# Design review: a minibinder for a Duncaniella HEPN domain

The target was a HEPN domain-containing protein from Duncaniella, possibly a single domain of it. Its binding site combined a helical surface with neighboring loops.

Target sequence: MGLTDDDRKAIVCYRIEKAFHTLKEAKDVLSLGHLSLCANRLYYSAFYMASALLINHGHSVNTHAGVLRLINLYFVKEGKLDKNTARLLNILFSMRQQGDYGDTFDYKKDEIEPLIKKDRINAFFFAISDRYTTRLLE

Starting binder, 75 residues: MTVEEFLSKARERARQGDETAFFAGEHTKDALVVLKRRGIPVSLETVAEVLGEMARVFGPQIVRNFNKPYRLFSQ

Predicted starting complex, target first:
């Protein structure tokens, strides 16, 4: 029958590990003052975590917009994920696009640091992880 | 493209020695994780088979970019 639940769990674990590794990169480059790179790493960290959640529930897509859309469709609209938590992903996507495509744009430390220090990104990870725990225990 | 058409094209490319599909984006990396878990050697054919299995679960978009490098998040 093809891809097993254990295969899917291995993919999910791989992407979660990548999310935490990428978050560590974001914190490291923030301490060095590389604010645009930090925003980039924060977005990819959140994206890997969100895409892992989708894969855990039988969904995968190739695009940024697809991941944001499916998180909203399958979790936020269903009341399974707080919309402010999902909004963080949209905020990080916007910050990453400005850093990747715009003119030289330096994010100020006071715009980025609270995402890490005020537990915004940790709350995102915990909310997403809570959905994994419920899914995995069943 | 159907999963069967994809597999046929992947086998033909393997016969021709074309390994460029190996460098496709994050879904190829997912397939490598699966192959490692299964203890199956990595080749164009085994990666393609896993990608085909993923496409049956997640949809044909999994195999849309098989012929060229895939950059996750570029769109």
């Amino acid at each position: 029958m093809g891809l097993t639940d254990d295969d899917r769990k291995a993919i999910v674990c791989y992407r979660i590990e990548k999310a935490f590794h990428t978050l560590k990169e974001a914190k490291d480059v923030l301490s060095l003052g590389h604010l645009s790179l930090c925003a980039n790493r924060l977005y990819y960290s959140a994206f890997y975590m969100a895409s892992a959640l989708l894969i855990n529930h039988g969904h995968s897509v190739n695009t940024h917009a697809g991941v944001l859309r499916l998180i909203n469709l399958y979790f936020v609209k269903e009341g399974k994920l707080d919309k402010n938590t999902a909004r963080l992903l949209n905020i990080l996507f916007s910050m990453r696009q400005q850093g990747d495509y715009g003119d030289t744009f330096d994010y100020k430390k006071d715009e980025i640091e609270p995402l890490i220090k005020k537990d915004r990104i940790n709350a995102f990870f915990f909310a997403i992880s809570d959905r994994y725990t419920t899914r995995l225990l069943e | 493209m159907t999963v069967e058409e994809f597999l046929s094209k992947a086998r033909e490319r393997a016969r021709q020695g074309d390994e460029t599909a190996f460098f496709a984006g994050e879904h190829t990396k997912d397939a490598l994780v699966v192959l490692k878990r299964r203890g199956i050697p990595v080749s164009l054919e085994t990666v393609a088979e896993v990608l085909g299995e993923m496409a049956r679960v997640f949809g044909p978009q999994i195999v849309r970019n098989f012929n060229k490098p895939y950059r996750l998040f570029s769109q």

Initially, the binder's helix 2 lay along target D7, I11, Y14 and R15, reaching Y48 and N62. Helix 3 covered target L3 and the loop around H59. All structures were computed, and each swap's effect was judged from the predicted interface, with nothing measured.

## Helix 2 near target Y48 and D7

The first variant swapped E to N at position 26 and H to N at position 27, and was predicted to weaken binding. Binder E26 had rested against target Y48, while binder H27 had hydrogen-bonded to target S60 and N62. The shorter asparagines only grazed the target, and the start was kept.

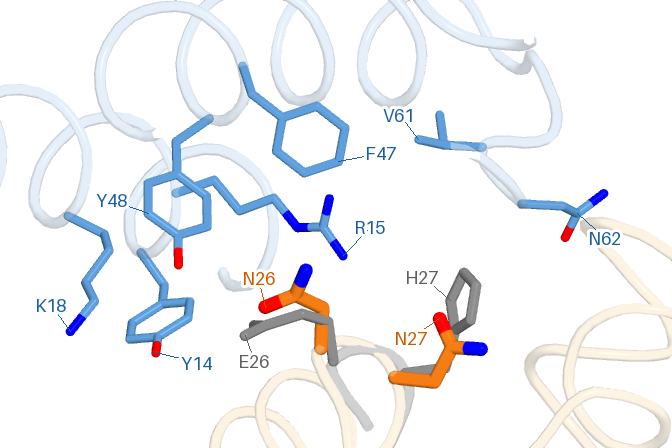
E to N at position 26 and H to N at position 27 near target R15, Y48 and N62, with old side chains gray, new ones orange and target residues blue. In every panel, a dashed line is a polar contact in that particular model; the text counts only contacts that most of the models share.

With E to D at position 26 and R to N at position 37, predicted affinity fell sharply. Binder R37 had lain against target D6 and formed a salt bridge with target D7, which neutral asparagine cannot do. No reliable pose emerged, so the cause remained uncertain.

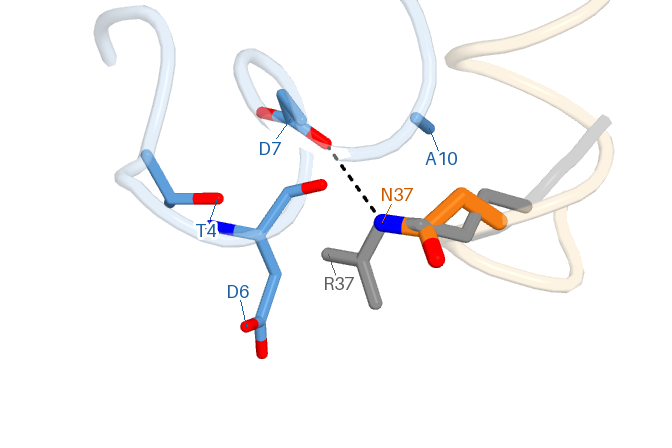
R to N at position 37, near target D6, D7 and A10.

Pairing E to N at position 26 with F to A at position 73 left predicted binding about the same. Position 26 lost its packing against target Y48, and position 73 had no stable contact either way. This suggested that the first variant had suffered mainly from losing the hydrogen bonds of binder H27.

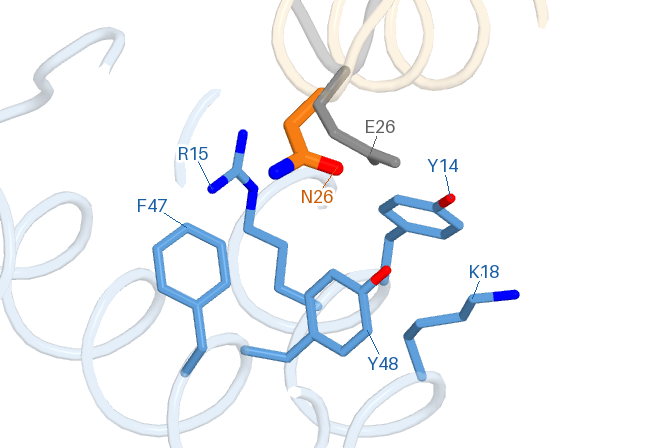
E to N at position 26, beside target R15, F47 and Y48.

Swapping R to Y at position 37 and V to L at position 57 was computed to be strongly unfavorable. Tyrosine removed a charge facing target D7, and leucine added bulk against target L3. The binder could not be placed with confidence, leaving either explanation open.

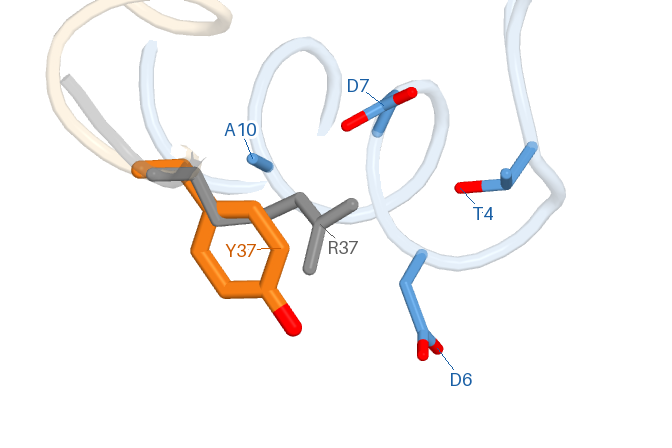
R to Y at position 37, near target D6, D7 and A10.

Predicted affinity held roughly steady with R to V at position 37 and L to V at position 72. Binder V37 gave up the salt bridge to target D7 but settled against target A10, a small hydrophobic contact that may have compensated. Position 72 made no lasting contact.

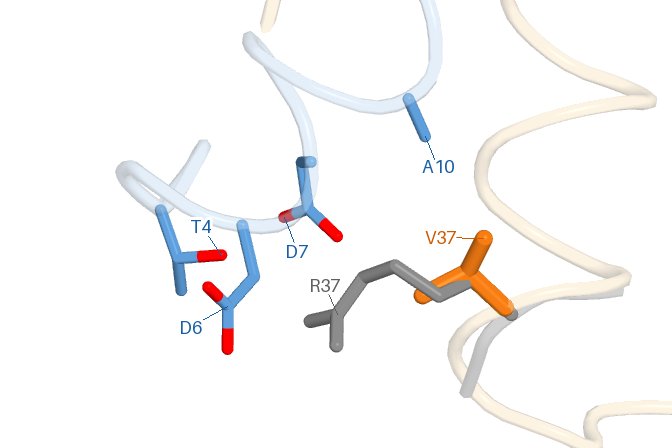
R to V at position 37, with target D6, D7 and A10.

## Helices 3 and 4

The modelled interface deteriorated with M to L at position 54 and F to Y at position 73. Binder M54 had touched target L3 and I11, whereas the shorter, branched leucine reached only the former. Position 73 still had no stable partner, and binder H27 lost its hydrogen bonds. Neither swap was tested alone.

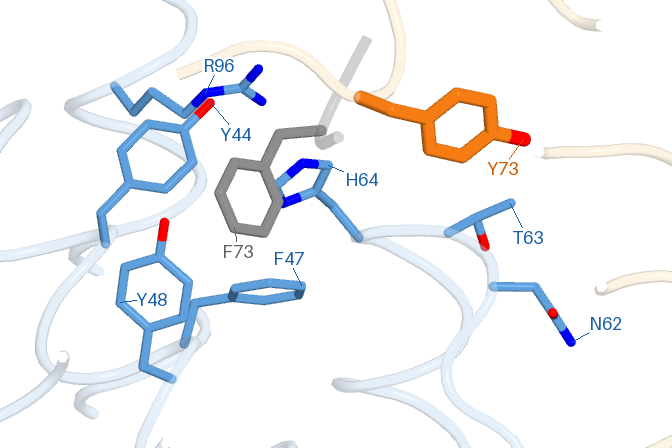
F to Y at position 73, shown with target Y44, F47 and H64.

The combination of T to S at position 46 and F to Y at position 58 was computed to be about neutral. Binder Y58 traded packing against target L3 and R8 for a hydrogen bond to the backbone of target I55, perhaps an even exchange. Position 46 did not steadily engage the target. The start remained the best design so far.

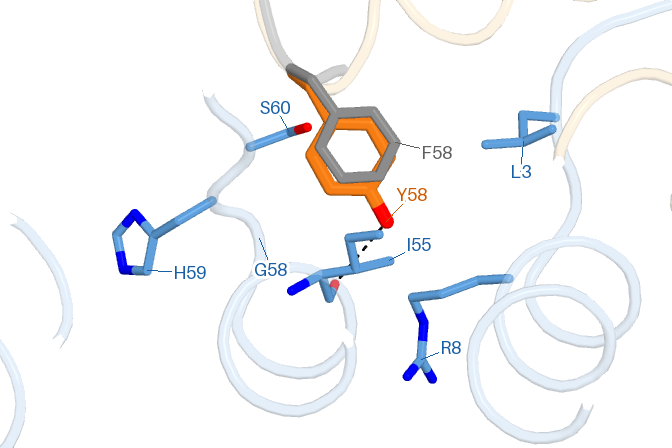
F to Y at position 58, among target L3, R8, I55 and H59.

## Along the face of helix 2

Swapping F to S at position 23 and G to A at position 25 was predicted to strengthen binding. Neither original residue had a stable contact, but binder S23 hydrogen-bonded to the backbone of target N62. The pose shifted, bringing binder E19 onto target H64 and binder F22 onto target Y44 and F47, while binder H27 lost its bond to target S60. The small serine may have allowed this, or alanine may have steadied the helix. Both swaps were carried forward.

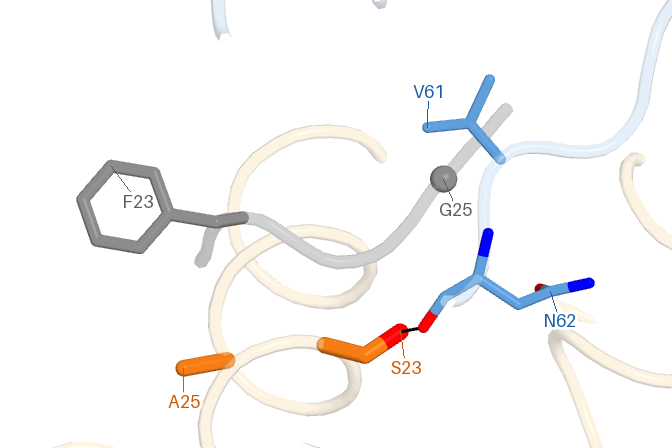
F to S at position 23 and G to A at position 25 near target V61 and N62, with the old binder laid onto the new pose.

With E to R at position 26 and K to E at position 29, predicted affinity rose. Position 26 exchanged a salt bridge with target K18, present in the shifted pose, for packing and a hydrogen bond with target Y48. Binder E29 stayed against target Y14 and added a hydrogen bond, plausibly also relieving the old lysine's repulsion from target K18. This variant became the best design so far.

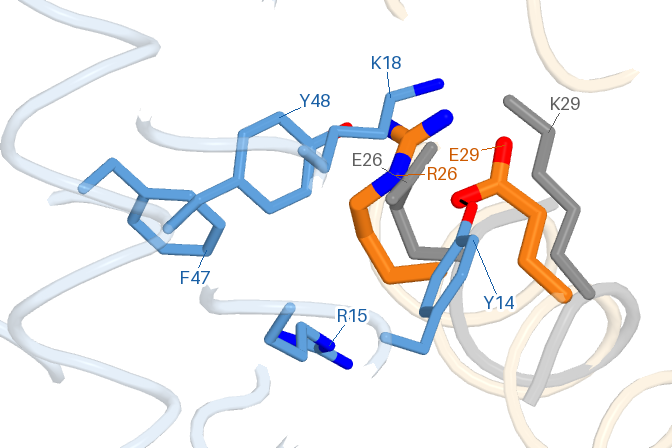
E to R at position 26 and K to E at position 29, facing target Y14, K18 and Y48.

Little changed in predicted binding after D to Y at position 30 and I to V at position 62. Binder Y30 replaced a salt bridge to target R15 with a hydrogen bond and spread across target I11, Y14 and I55. Binder R26 lost its hold on target Y48, possibly cancelling the gain. Position 62 only skimmed the target, and neither swap was kept.

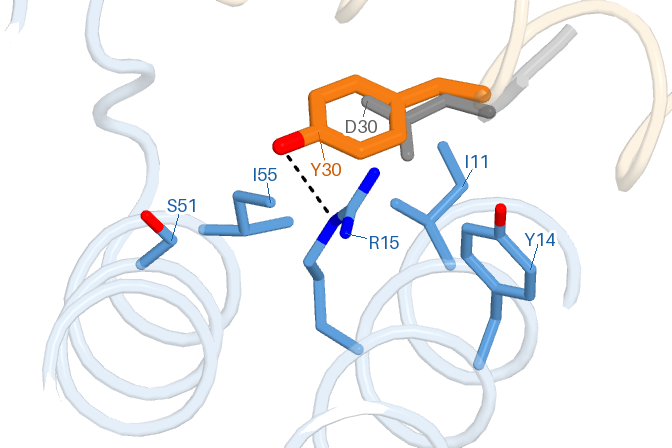
D to Y at position 30, among target I11, Y14, R15 and I55.

## The edges of the site and the target's H59 loop

A variant with G to Y at position 17 and R to E at position 38 was predicted to diminish binding greatly. It yielded no trustworthy pose. Binder R38 had formed a salt bridge with target D7, which glutamate would probably repel, but replacing the loop glycine could also have strained the binder.

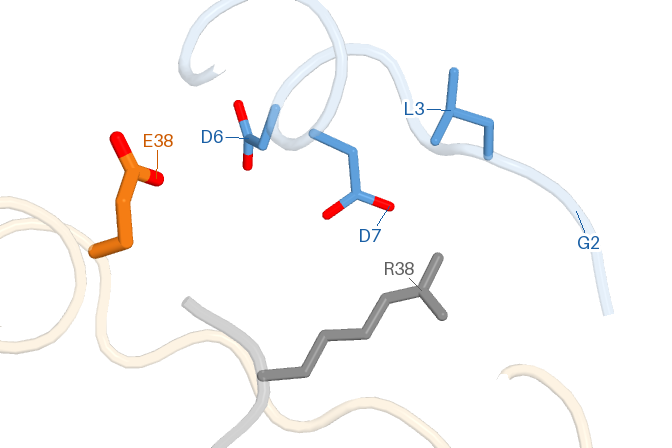
R to E at position 38 near target D6 and D7, with the variant laid onto the earlier pose.

Combining H to N at position 27 with F to Y at position 58 made no clear difference to predicted affinity. Binder Y58 again bonded to the backbone of target I55, while binder N27 merely brushed target N62. Binder H27 had already lost its hydrogen bonds by this stage, which may have made it easier to replace.

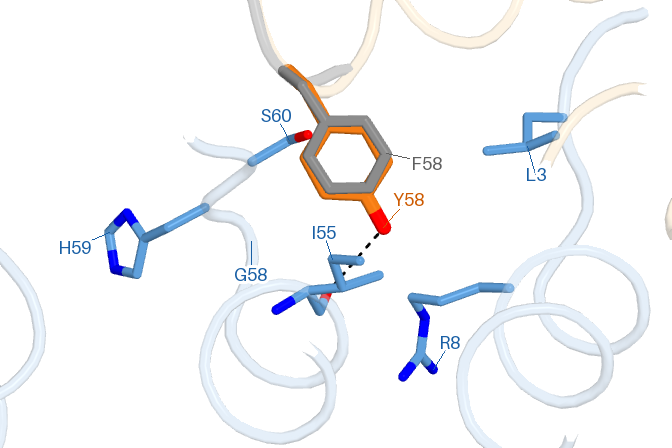
F to Y at position 58, beside target I55, G58, H59 and S60.

When E to K at position 29 accompanied F to Y at position 58, predicted affinity fell steeply, and no dependable pose was found. Since that tyrosine had been tolerated twice, lysine was the likelier cause. It had been acceptable alongside binder E26, but with binder R26 it may have put too much positive charge near target K18.

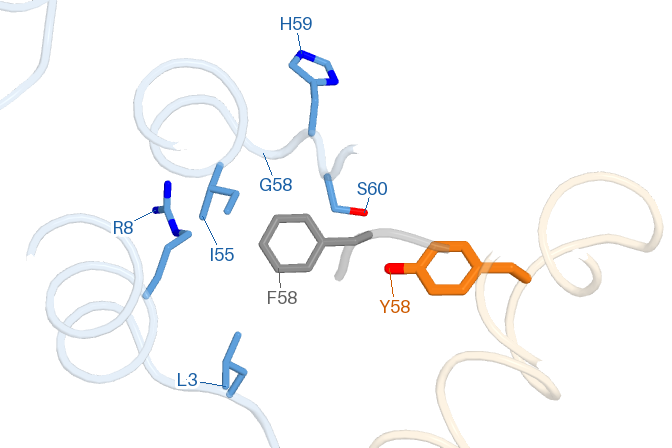
F to Y at position 58 near target I55 and H59, with the variant laid onto the earlier pose.

## The start of helix 2 and target H64

The modelled interface deteriorated markedly with F to Q at position 22 and D to E at position 30. Binder F22 had nestled against target F47, T63 and H64, whereas glutamine offered only a hydrogen bond to target Y44. The pose shifted, and binder E19 lost its bond to target H64. Binder E30 preserved the salt bridge to target R15, so the missing ring seemed the more probable cause.

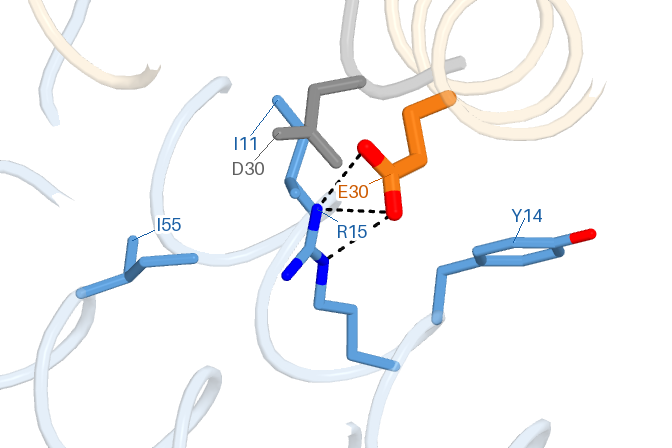
D to E at position 30, facing target I11, Y14 and R15.

Swapping E to Y at position 19 and R to I at position 26 was predicted to weaken binding substantially. Binder Y19 still touched target T63 and H64, but its hydrogen bond moved from the backbone of target H64 to that of N62. Binder I26 lay against target Y48 without being able to hydrogen-bond to it. Either polar change could have mattered.

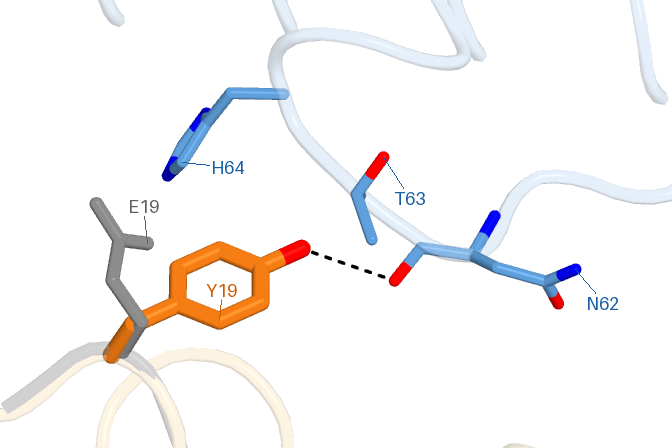
E to Y at position 19 near target N62, T63 and H64, with the old binder laid onto the new pose.

Together, Q to V at position 16 and E to Q at position 19 were computed to be highly unfavorable. Binder Q16 had only grazed target Y101, so valine gave up little contact. Binder Q19 lost the packing on target T63 and the bond to target H64 despite its similar size, hinting that glutamate's charged end mattered.

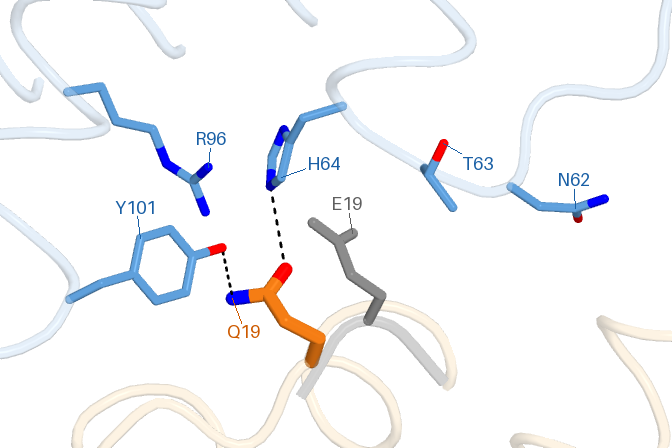
E to Q at position 19, with target T63, H64 and Y101.

## Contacts around target F47, I55 and Y14

Predicted binding was essentially unchanged by F to M at position 22 and F to M at position 58. Binder M22 still touched target F47 and T63, and binder M58 still covered target I55 and the adjoining loop. Flexible hydrophobic side chains apparently could stand in for the rings, though they were not adopted.

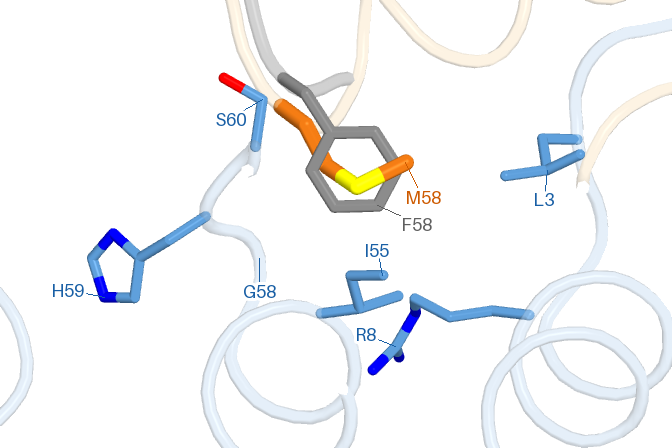
F to M at position 58, beside target I55, G58, H59 and S60.

The pair E to L at position 29 and R to H at position 37 was predicted to diminish binding. Leucine lost the hydrogen bond to target Y14 and scarcely reached its ring. Histidine traded the salt bridge with target D7 for contact with target A10. Valine had made that trade without evident cost, pointing tentatively to position 29.

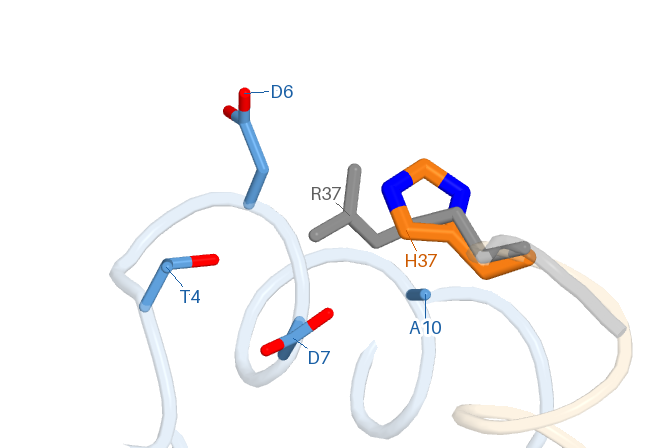
R to H at position 37, near target D6, D7 and A10.

## The whole interface

The best design overall carried F to S at position 23, G to A at position 25, E to R at position 26 and K to E at position 29. Its predicted binding was far stronger than the start's, and its interface was modelled with confidence.

Final sequence: MTVEEFLSKARERARQGDETAFSAARHTEDALVVLKRRGIPVSLETVAEVLGEMARVFGPQIVRNFNKPYRLFSQ

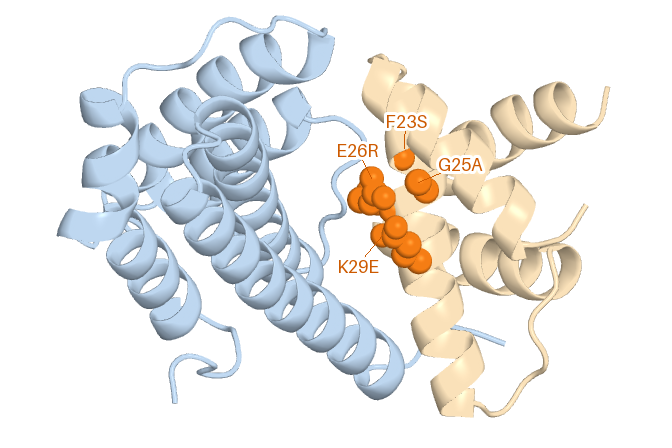
The final complex, with the target pale blue, the binder pale orange and side chains that differ from the start as orange spheres.

The predictions favored an interface carried mostly by helix 2: glutamate at position 19 against target H64, a large hydrophobic residue at 22 against target F47, and serine at 23 beside target N62, accompanied by alanine at 25. Arginine at 26 and glutamate at 29, gained as a pair, hydrogen-bonded to target Y48 and Y14. Binder D30 complemented target R15, and binder R37 and R38 complemented target D7. Hydrophobic packing came from binder V33, V34, M54, V57 and F58, with tyrosine or methionine also tolerated at 58.

Because swaps came in pairs, the cautions remained inferences. The predictions argued against replacing binder E19, placing glutamine at 22, using leucine at 29 or lysine there alongside binder R26, shortening binder M54, and putting an acid opposite target D7.